# An antibody Fv against a bacterial antibiotic biosynthesis monooxygenase

A helical isoleucine was the landmark of this site on the bacterial antibiotic biosynthesis monooxygenase. The starting antibody held it both by its hydrophobic side chain and by its backbone, with salt bridges to acidic residues on either side. All structures and binding effects here came from prediction, so they are plausible guesses rather than measurements.

Target: MISVVATITAREGGLPELLEHINDNLPSVRAEHGCIEYLPMVDAESGMAAQVNDSNVVIMLEKWETMEALHDHAIAPHMLDYREKVKDIVQSVSLKVLEPA

Starting Fv: VH: QVQLQQSGPRLVRPSQTLSLTCAISGDSITAARAFYSWIRQSPSRGLEWLGRTLYNPRWFNDYAVSVKSRITVNPDTSRNQFTLQLNSVTPEDTALYYCARDKLSYDLDKITMSFYWGQGTLVTVSS VL: QSALTQPASVSGSPGQSITISCTGTSSDAGYFGSVNWYQQHPDKAPKVLLYEVSMRPSGVSSRFSGSKSGNTASLTISGLQAEDQADYHCSSEGYIELYVFGGGTKLTVL

Computed backbone of the complex, before any changes:
């Protein structure tokens, strides 16, 4: 099992448009072989003073059965189409690929 | 045993289309997780990636921003080859052009890649 | 248009170790991705030495090693040999620009 944390920063004011493209793509991603979880996440209102907030950030929480499934995801037709649609919205991407300790 | 053989003209006039072909032997051009690229090299700019094509399960193309308006990469499955077309060339497009193939293989969470380059084609753009 | 900075030249004596750097100056969407290293002898096509920062293809000597920290990747050649005299190029995966190359480094073996 492979877990992924992708931190995606949109340009100023771009997060709603980015989320629209992410949400439109969810059914296709969740139908991929080996996709266990694929969840777009934004800051919750926790009331905790230690919380870091980034109003233009979406975090993708993902789980994949195998590394092969994750690599196939990266080149899936709907992902290639998605990247073209969001390239002028996305300001930065940081990726962590994780396995159980 | 994968080999890439390039062909095409070595002299092209300004404003014309540069057209090069890369024929693949030893594997199918539609092989899974295989990427087919055009790269050029000149003394002033060094190596430049121009674009690629990928089959999964249709052809997808990606092009470098600097040439996106002038470039087309065309796969041809019946001939097991892919072509570069670069429109409206100028003397600044004079370079040594390479085709390349890199393929991702995966076994038990290990990623391996294989890499093959064509022999190179020096293309001169002049009047 | 090189977004990756390499030193223009480096030199070393046989048996020494040398390091060639590759630095992303202005990352494509803040992304300095997978790094490859290529060796190129005169009149030859480039040959992949390392991919994914530190992975060696079959047939590449363990004298070649790679690392990455922040926006800088490094190629280290240990036990320098006369045949290592060549040009060395790095490339990095970008988010908007799929691949970018460094300007290249000429290694001279003294």
């Amino acid at each position: 099992m492979i877990s992924v944390v992708a931190t995606i920063t949109a340009r100023e004011g771009g997060l709603p448009e980015l989320l629209e493209h992410i949400n439109d793509n969810l059914p296709s991603v969740r139908a991929e072989h080996g996709c266990i979880e694929y969840l777009p996440m934004v800051d919750a209102e926790s009331g905790m003073a230690a919380q870091v907030n980034d109003s233009n950030v979406v975090i993708m929480l993902e789980k994949w059965e195998t590394m092969e499934a994750l690599h196939d995801h990266a080149i899936a037709p709907h992902m290639l189409d998605y990247r073209e649609k969001v390239k002028d919205i996305v300001q930065s991407v940081s990726l962590k690929v994780l396995e159980p300790a | 045993q994968v080999q890439l053989q390039q062909s095409g003209p070595r002299l092209v006039r300004p404003s014309q289309t540069l057209s090069l072909t890369c024929a693949i032997s030893g594997d199918s051009i539609t092989a899974a997780r295989a990427f087919y690229s055009w790269i050029r090299q000149s003394p002033s700019r060094g190596l430049e990636w121009l674009g690629r094509t990928l089959y999964n399960p249709r052809w997808f193309n990606d092009y470098a921003v600097s040439v996106k308006s002038r470039i087309t990469v065309n796969p041809d499955t019946s001939r097991n080859q892919f072509t570069l077309q670069l429109n409206s060339v100028t003397p600044e497009d004079t370079a040594l052009y390479y085709c390349a193939r890199d393929k991702l293989s995966y076994d038990l969470d290990k990623i391996t890649m294989s890499f093959y380059w064509g022999q190179g084609t020096l293309v001169t753009v002049s009047s | 248009q090189s977004a990756l900075t390499q030193p223009a030249s480096v030199s070393g004596s046989p048996g020494q170790s040398i390091t060639i750097s590759c630095t992303g100056t202005s990352s494509d969407a803040g992304y300095f991705g997978s790094v490859n290293w290529y060796q190129q002898h005169p009149d030859k096509a480039p040959k992949v030495l390392l991919y994914e920062v530190s992975m060696r293809p079959s047939g590449v000597s363990s004298r070649f090693s790679g690392s990455k920290s922040g926006n800088t990747a490094s190629l280290t050649i240990s036990g320098l040999q006369a045949e290592d005299q060549a040009d060395y190029h790095c490339s990095s995966e970008g988010y908007i620009e799929l691949y970018v190359f460094g300007g290249g480094t000429k290694l001279t073996v003294l």

HC and LC mark the antibody's heavy and light chains, and residues with neither label belong to the target. Numbering is sequential along each chain.

## 1. HC Y106W + LC Y95E

Checked in silico, HC Y106W + LC Y95E looked like a severe downgrade from the starting parent. HC Y106 in CDR-H3 had rested against E68, and LC Y95 in CDR-L3 against V90 and V93. The variant could not be placed reliably. A carboxylate probably suited those valines poorly, but neither change was tested alone.

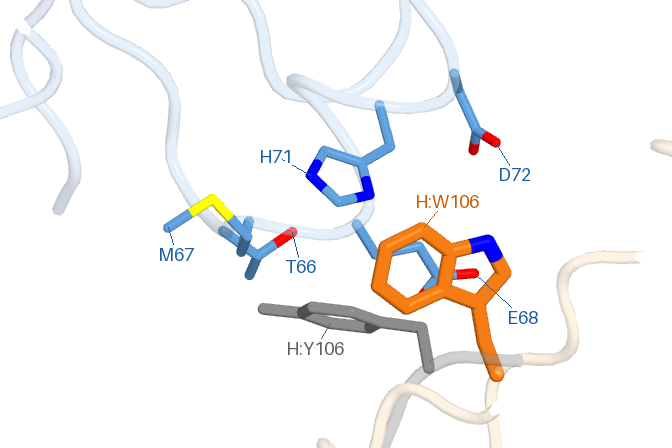
HC Y106W, with the old side chain gray, the new one orange, and target residues including M67, E68 and H71 blue. In every panel, a dashed line is a polar contact in that particular model; a bond that most other predictions lack is treated as absent in the text.

## 2. LC Y95F

The model suggested that LC Y95F enhanced recognition of the target. Phenylalanine kept the tyrosine's contacts with V90 and V93 and added R83 and V86. Losing the hydroxyl presumably let the ring settle among the valines without burying a polar group. This variant became the parent.

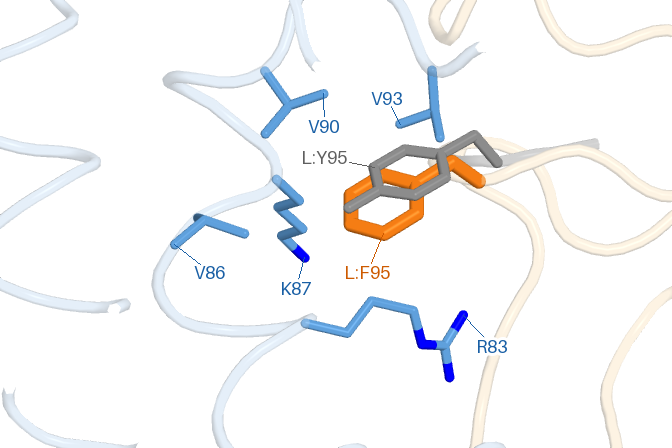
LC Y95F among target R83, V86, V90 and V93.

## 3. HC F35W

Carrying HC F35W, the binder formed a predicted interaction that roughly matched the parent's. Either ring at this CDR-H1 position lay against I75, and the larger indole found no new partner. The phenylalanine stayed.

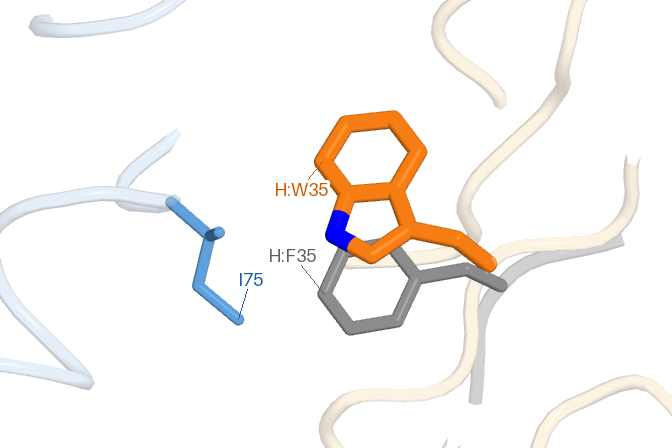
HC F35W beside target I75.

## 4. LC G30S

LC G30S pushed computed binding essentially nowhere. The glycine in CDR-L1 had only grazed V93, and serine made no lasting contact, as might be expected at the rim of an interface. The parent was kept.

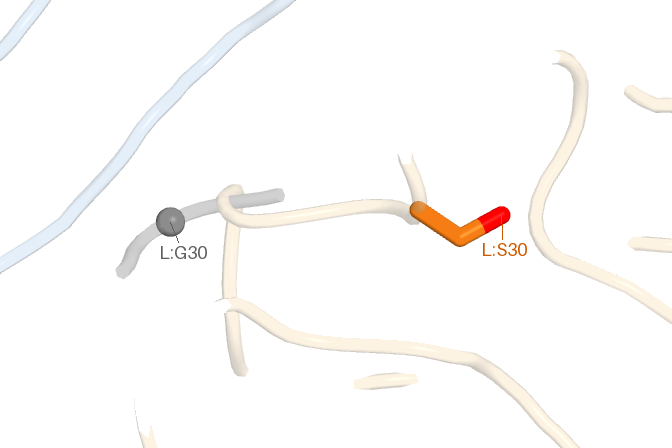
LC G30S, with the old binder overlaid on the new pose and no target residue near enough to draw.

## 5. HC L104F + HC I111F

The predicted verdict on HC L104F + HC I111F was improved binding. In CDR-H3, HC L104 had just brushed H71, whereas its replacement lay against both H71 and I75. HC F111 kept the isoleucine's contact with H71 but gave up M67.

Elsewhere, HC Y106 gained a hydrogen bond to the M67 backbone, the LC F95 backbone gained one to R83, and LC Y31 reached H73. HC R52 also no longer sat near the similarly charged R83. Flat rings may have fitted better around the histidine, though their separate contributions were unresolved. Both were carried forward.

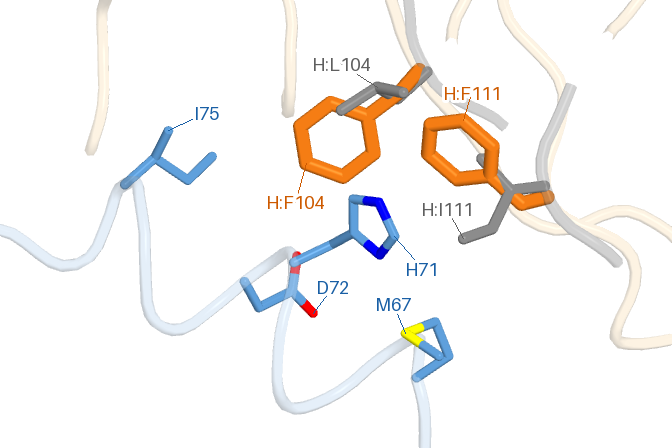
HC L104F + HC I111F with target M67, H71, D72 and I75.

## 6. LC F95I

In silico, LC F95I looked like a downgrade. Isoleucine kept V90 but traded R83, V86 and V93 for Q91 and S92. The pose shifted, and the salt bridge from framework HC D62 to R83 was lost. A shorter, branched side chain apparently could not fill the ring's place, however hydrophobic it was, and the parent stood.

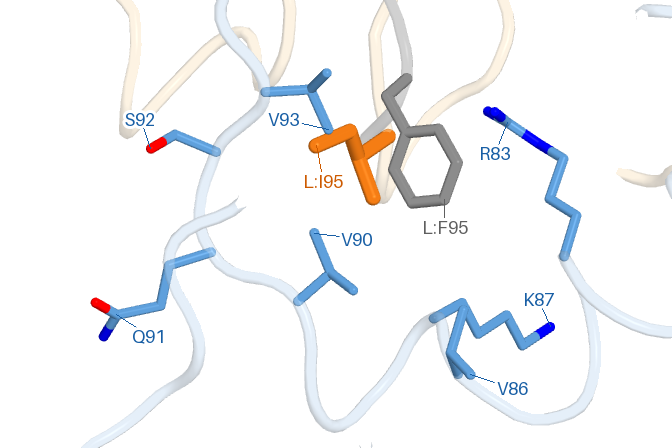
LC F95I with target R83, V86, V90, Q91, S92 and V93.

## 7. HC Y106H

The model indicated that HC Y106H hindered recognition. Tyrosine had lain across M67, E68 and H71, hydrogen bonding to H71 and the M67 backbone. Histidine managed only a glancing contact with E68, and HC F104 lost I75. The smaller ring probably lacked the reach for those bonds, and the change was dropped.

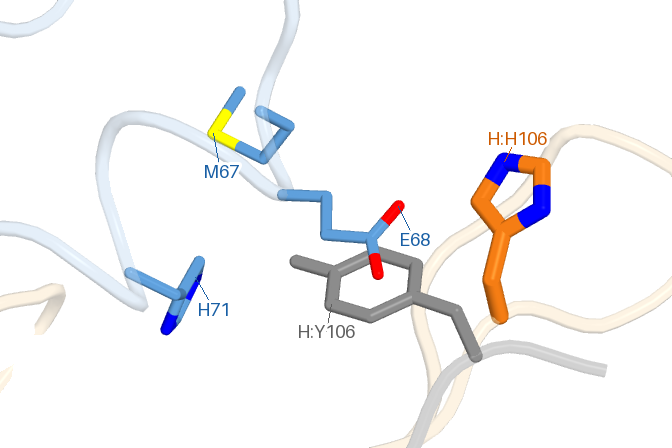
HC Y106H with target M67, E68 and H71.

## 8. HC R33T + HC F35L

With HC R33T + HC F35L, the modelled interaction was far weaker than the parent's. In CDR-H1, the arginine had formed salt bridges with E68 and D72 while the phenylalanine covered I75. No dependable pose emerged for the variant. Removing the positive charge facing that acidic patch was a plausible cause, but the lost ring may also have mattered. Neither change was kept.

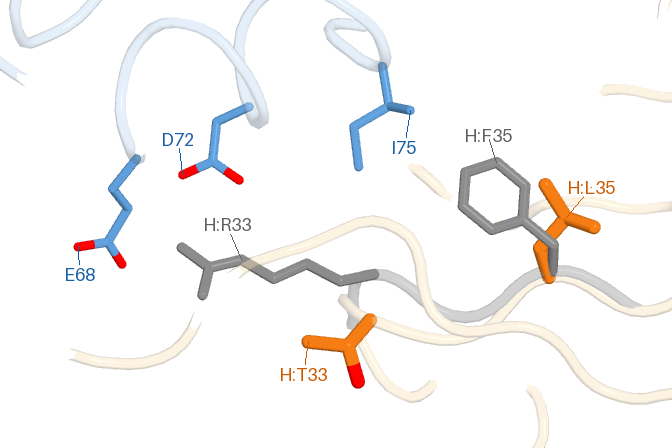
HC R33T + HC F35L, overlaid on the parent's pose, with target E68, D72 and I75.

## 9. HC M113K + LC G30E

HC M113K + LC G30E left expected binding about where it was. Neither methionine nor lysine at the CDR-H3 position engaged the target steadily. LC G30 had skimmed V93 and L95, and glutamate skimmed only L95. Both new charges probably remained in solvent, and the parent was retained.

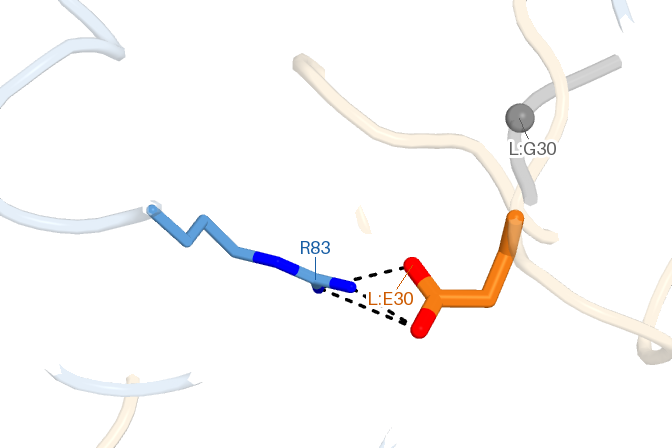
LC G30E with target R83.

## 10. HC F60R

The computed verdict on HC F60R was sharply reduced binding. This CDR-H2 phenylalanine had covered P77 and L80. Arginine still touched L80, and even added a hydrogen bond to its backbone and a salt bridge to D81. However, it left P77, HC L54 came off I75, and HC R52 again approached R83. The new polar bonds apparently could not repay the lost hydrophobic packing, so phenylalanine stayed.

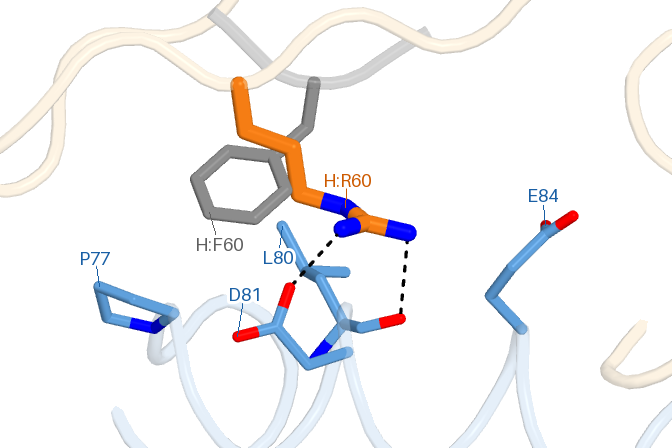
HC F60R with target P77, L80, D81 and E84.

## 11. HC Y106D + LC F95Y

On computation, HC Y106D + LC F95Y looked like a major downgrade. The parent's rings had gripped M67, E68 and H71 on one side and R83 and the valines on the other, while the variant had no trustworthy placement. Tyrosine had already fared worse than phenylalanine at LC 95, and aspartate probably added repulsion from E68 to the loss of a ring. The damage could not be apportioned, and both were discarded.

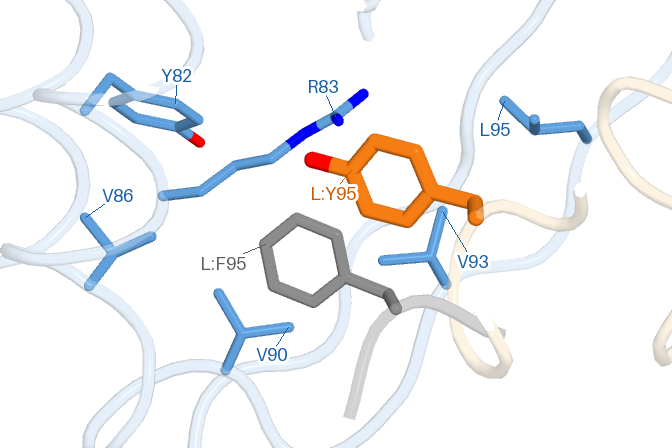
LC F95Y with target Y82, R83, V86, V90, V93 and L95.

## 12. HC P57E

The model suggested that HC P57E improved recognition. The CDR-H2 proline had scarcely reached P77, whereas glutamate settled against it, as did neighbouring HC N56. LC Y31 lost H73. No new salt bridge appeared, so closer packing or a freer loop backbone seemed a likelier explanation than charge. This variant became the parent.

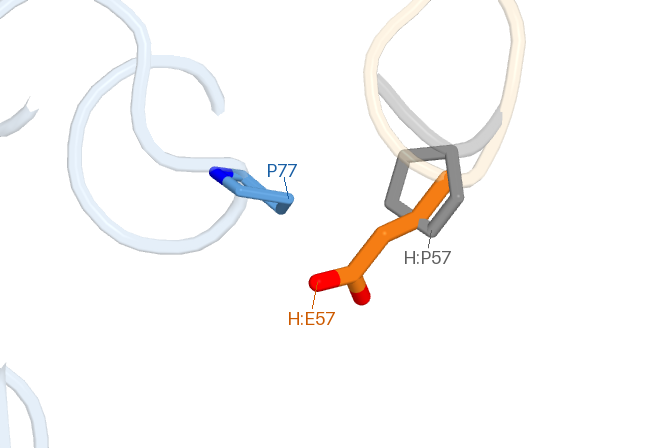
HC P57E beside target P77.

## 13. HC F60Y + LC A29V

Bearing HC F60Y + LC A29V, the binder was predicted to interact far more weakly than the parent. Tyrosine met P77 and L80 as phenylalanine had, and neither alanine nor valine in CDR-L1 made a persistent target contact. The contacts did not explain the loss or show which change caused it. Both were left behind.

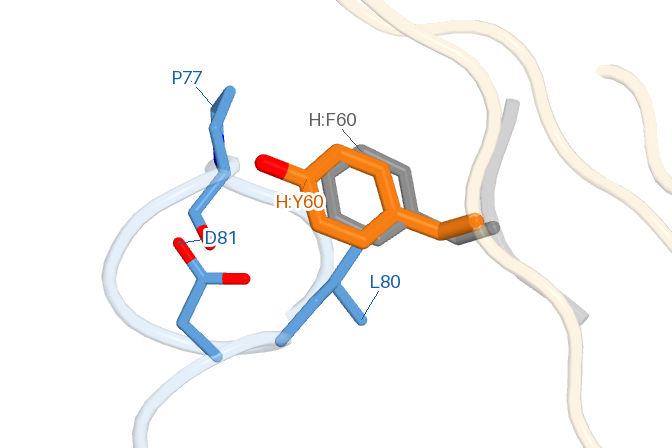
HC F60Y with target P77, L80 and D81.

## 14. HC R58Y + LC F32W

HC R58Y + LC F32W pushed modelled binding downward. In CDR-H2, the arginine's salt bridge to D81 gave way to a faint touch on P77. In CDR-L1, tryptophan reached A74 and R83, where phenylalanine had had no regular partner. The lost charge pair may have outweighed the added packing, though neither change was isolated. The parent stood.

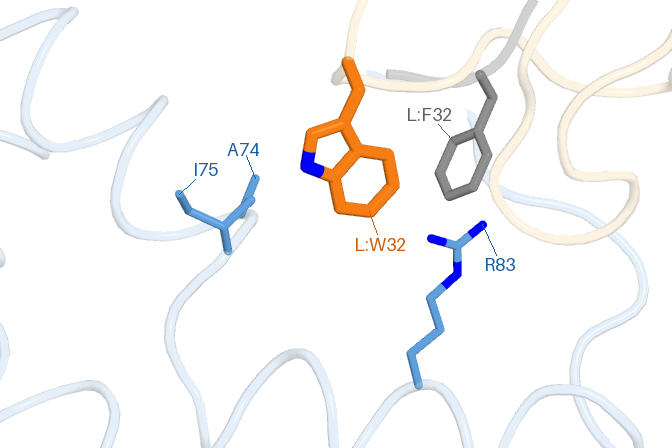
LC F32W with target A74, I75 and R83, the old binder overlaid on the new pose.

## 15. LC L98I

The predicted verdict on LC L98I was essentially unchanged binding. Isoleucine in CDR-L3 firmed up the leucine's marginal contact with R83, and HC D109 no longer lay near the similarly charged E68. These tidier contacts brought no evident benefit, and the change was not adopted.

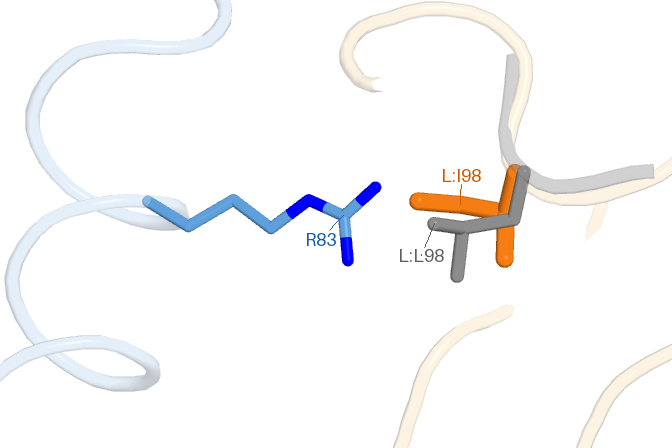
LC L98I beside target R83.

## What this target wants

The best design carried LC Y95F + HC L104F + HC I111F + HC P57E. It was predicted to bind far better than the start, with a confidently modelled interface.

Final Fv: VH: QVQLQQSGPRLVRPSQTLSLTCAISGDSITAARAFYSWIRQSPSRGLEWLGRTLYNERWFNDYAVSVKSRITVNPDTSRNQFTLQLNSVTPEDTALYYCARDKFSYDLDKFTMSFYWGQGTLVTVSS VL: QSALTQPASVSGSPGQSITISCTGTSSDAGYFGSVNWYQQHPDKAPKVLLYEVSMRPSGVSSRFSGSKSGNTASLTISGLQAEDQADYHCSSEGFIELYVFGGGTKLTVL

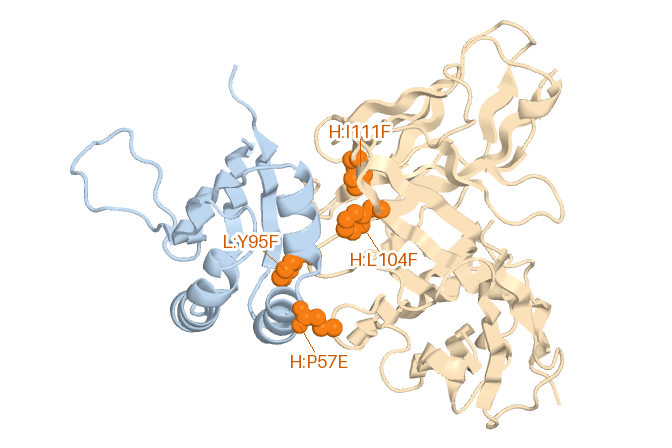
The final complex, with the target pale blue, the binder pale orange, and side chains that differ from the start as orange spheres.

The predictions favored aromatic rings along the target's exposed hydrophobic surfaces. Phenylalanine was preferred at LC 95 against V86, V90 and V93, at HC 60 over P77 and L80, and as a pair at HC 104 and HC 111 around H71. Tyrosine suited HC 106, where it could both pack and hydrogen bond, while HC 35 accepted phenylalanine or tryptophan against I75. Glutamate did better than proline at HC 57, beside P77.

They also favored keeping HC R33 opposite E68 and D72, and HC R58 opposite D81, although that evidence came from paired changes. Peripheral positions such as LC 30 tolerated substitution but offered little. The changes to avoid were those that shrank the rings at LC 95 or HC 106, or exchanged a well-packed ring for a charged side chain, even one that formed a new salt bridge.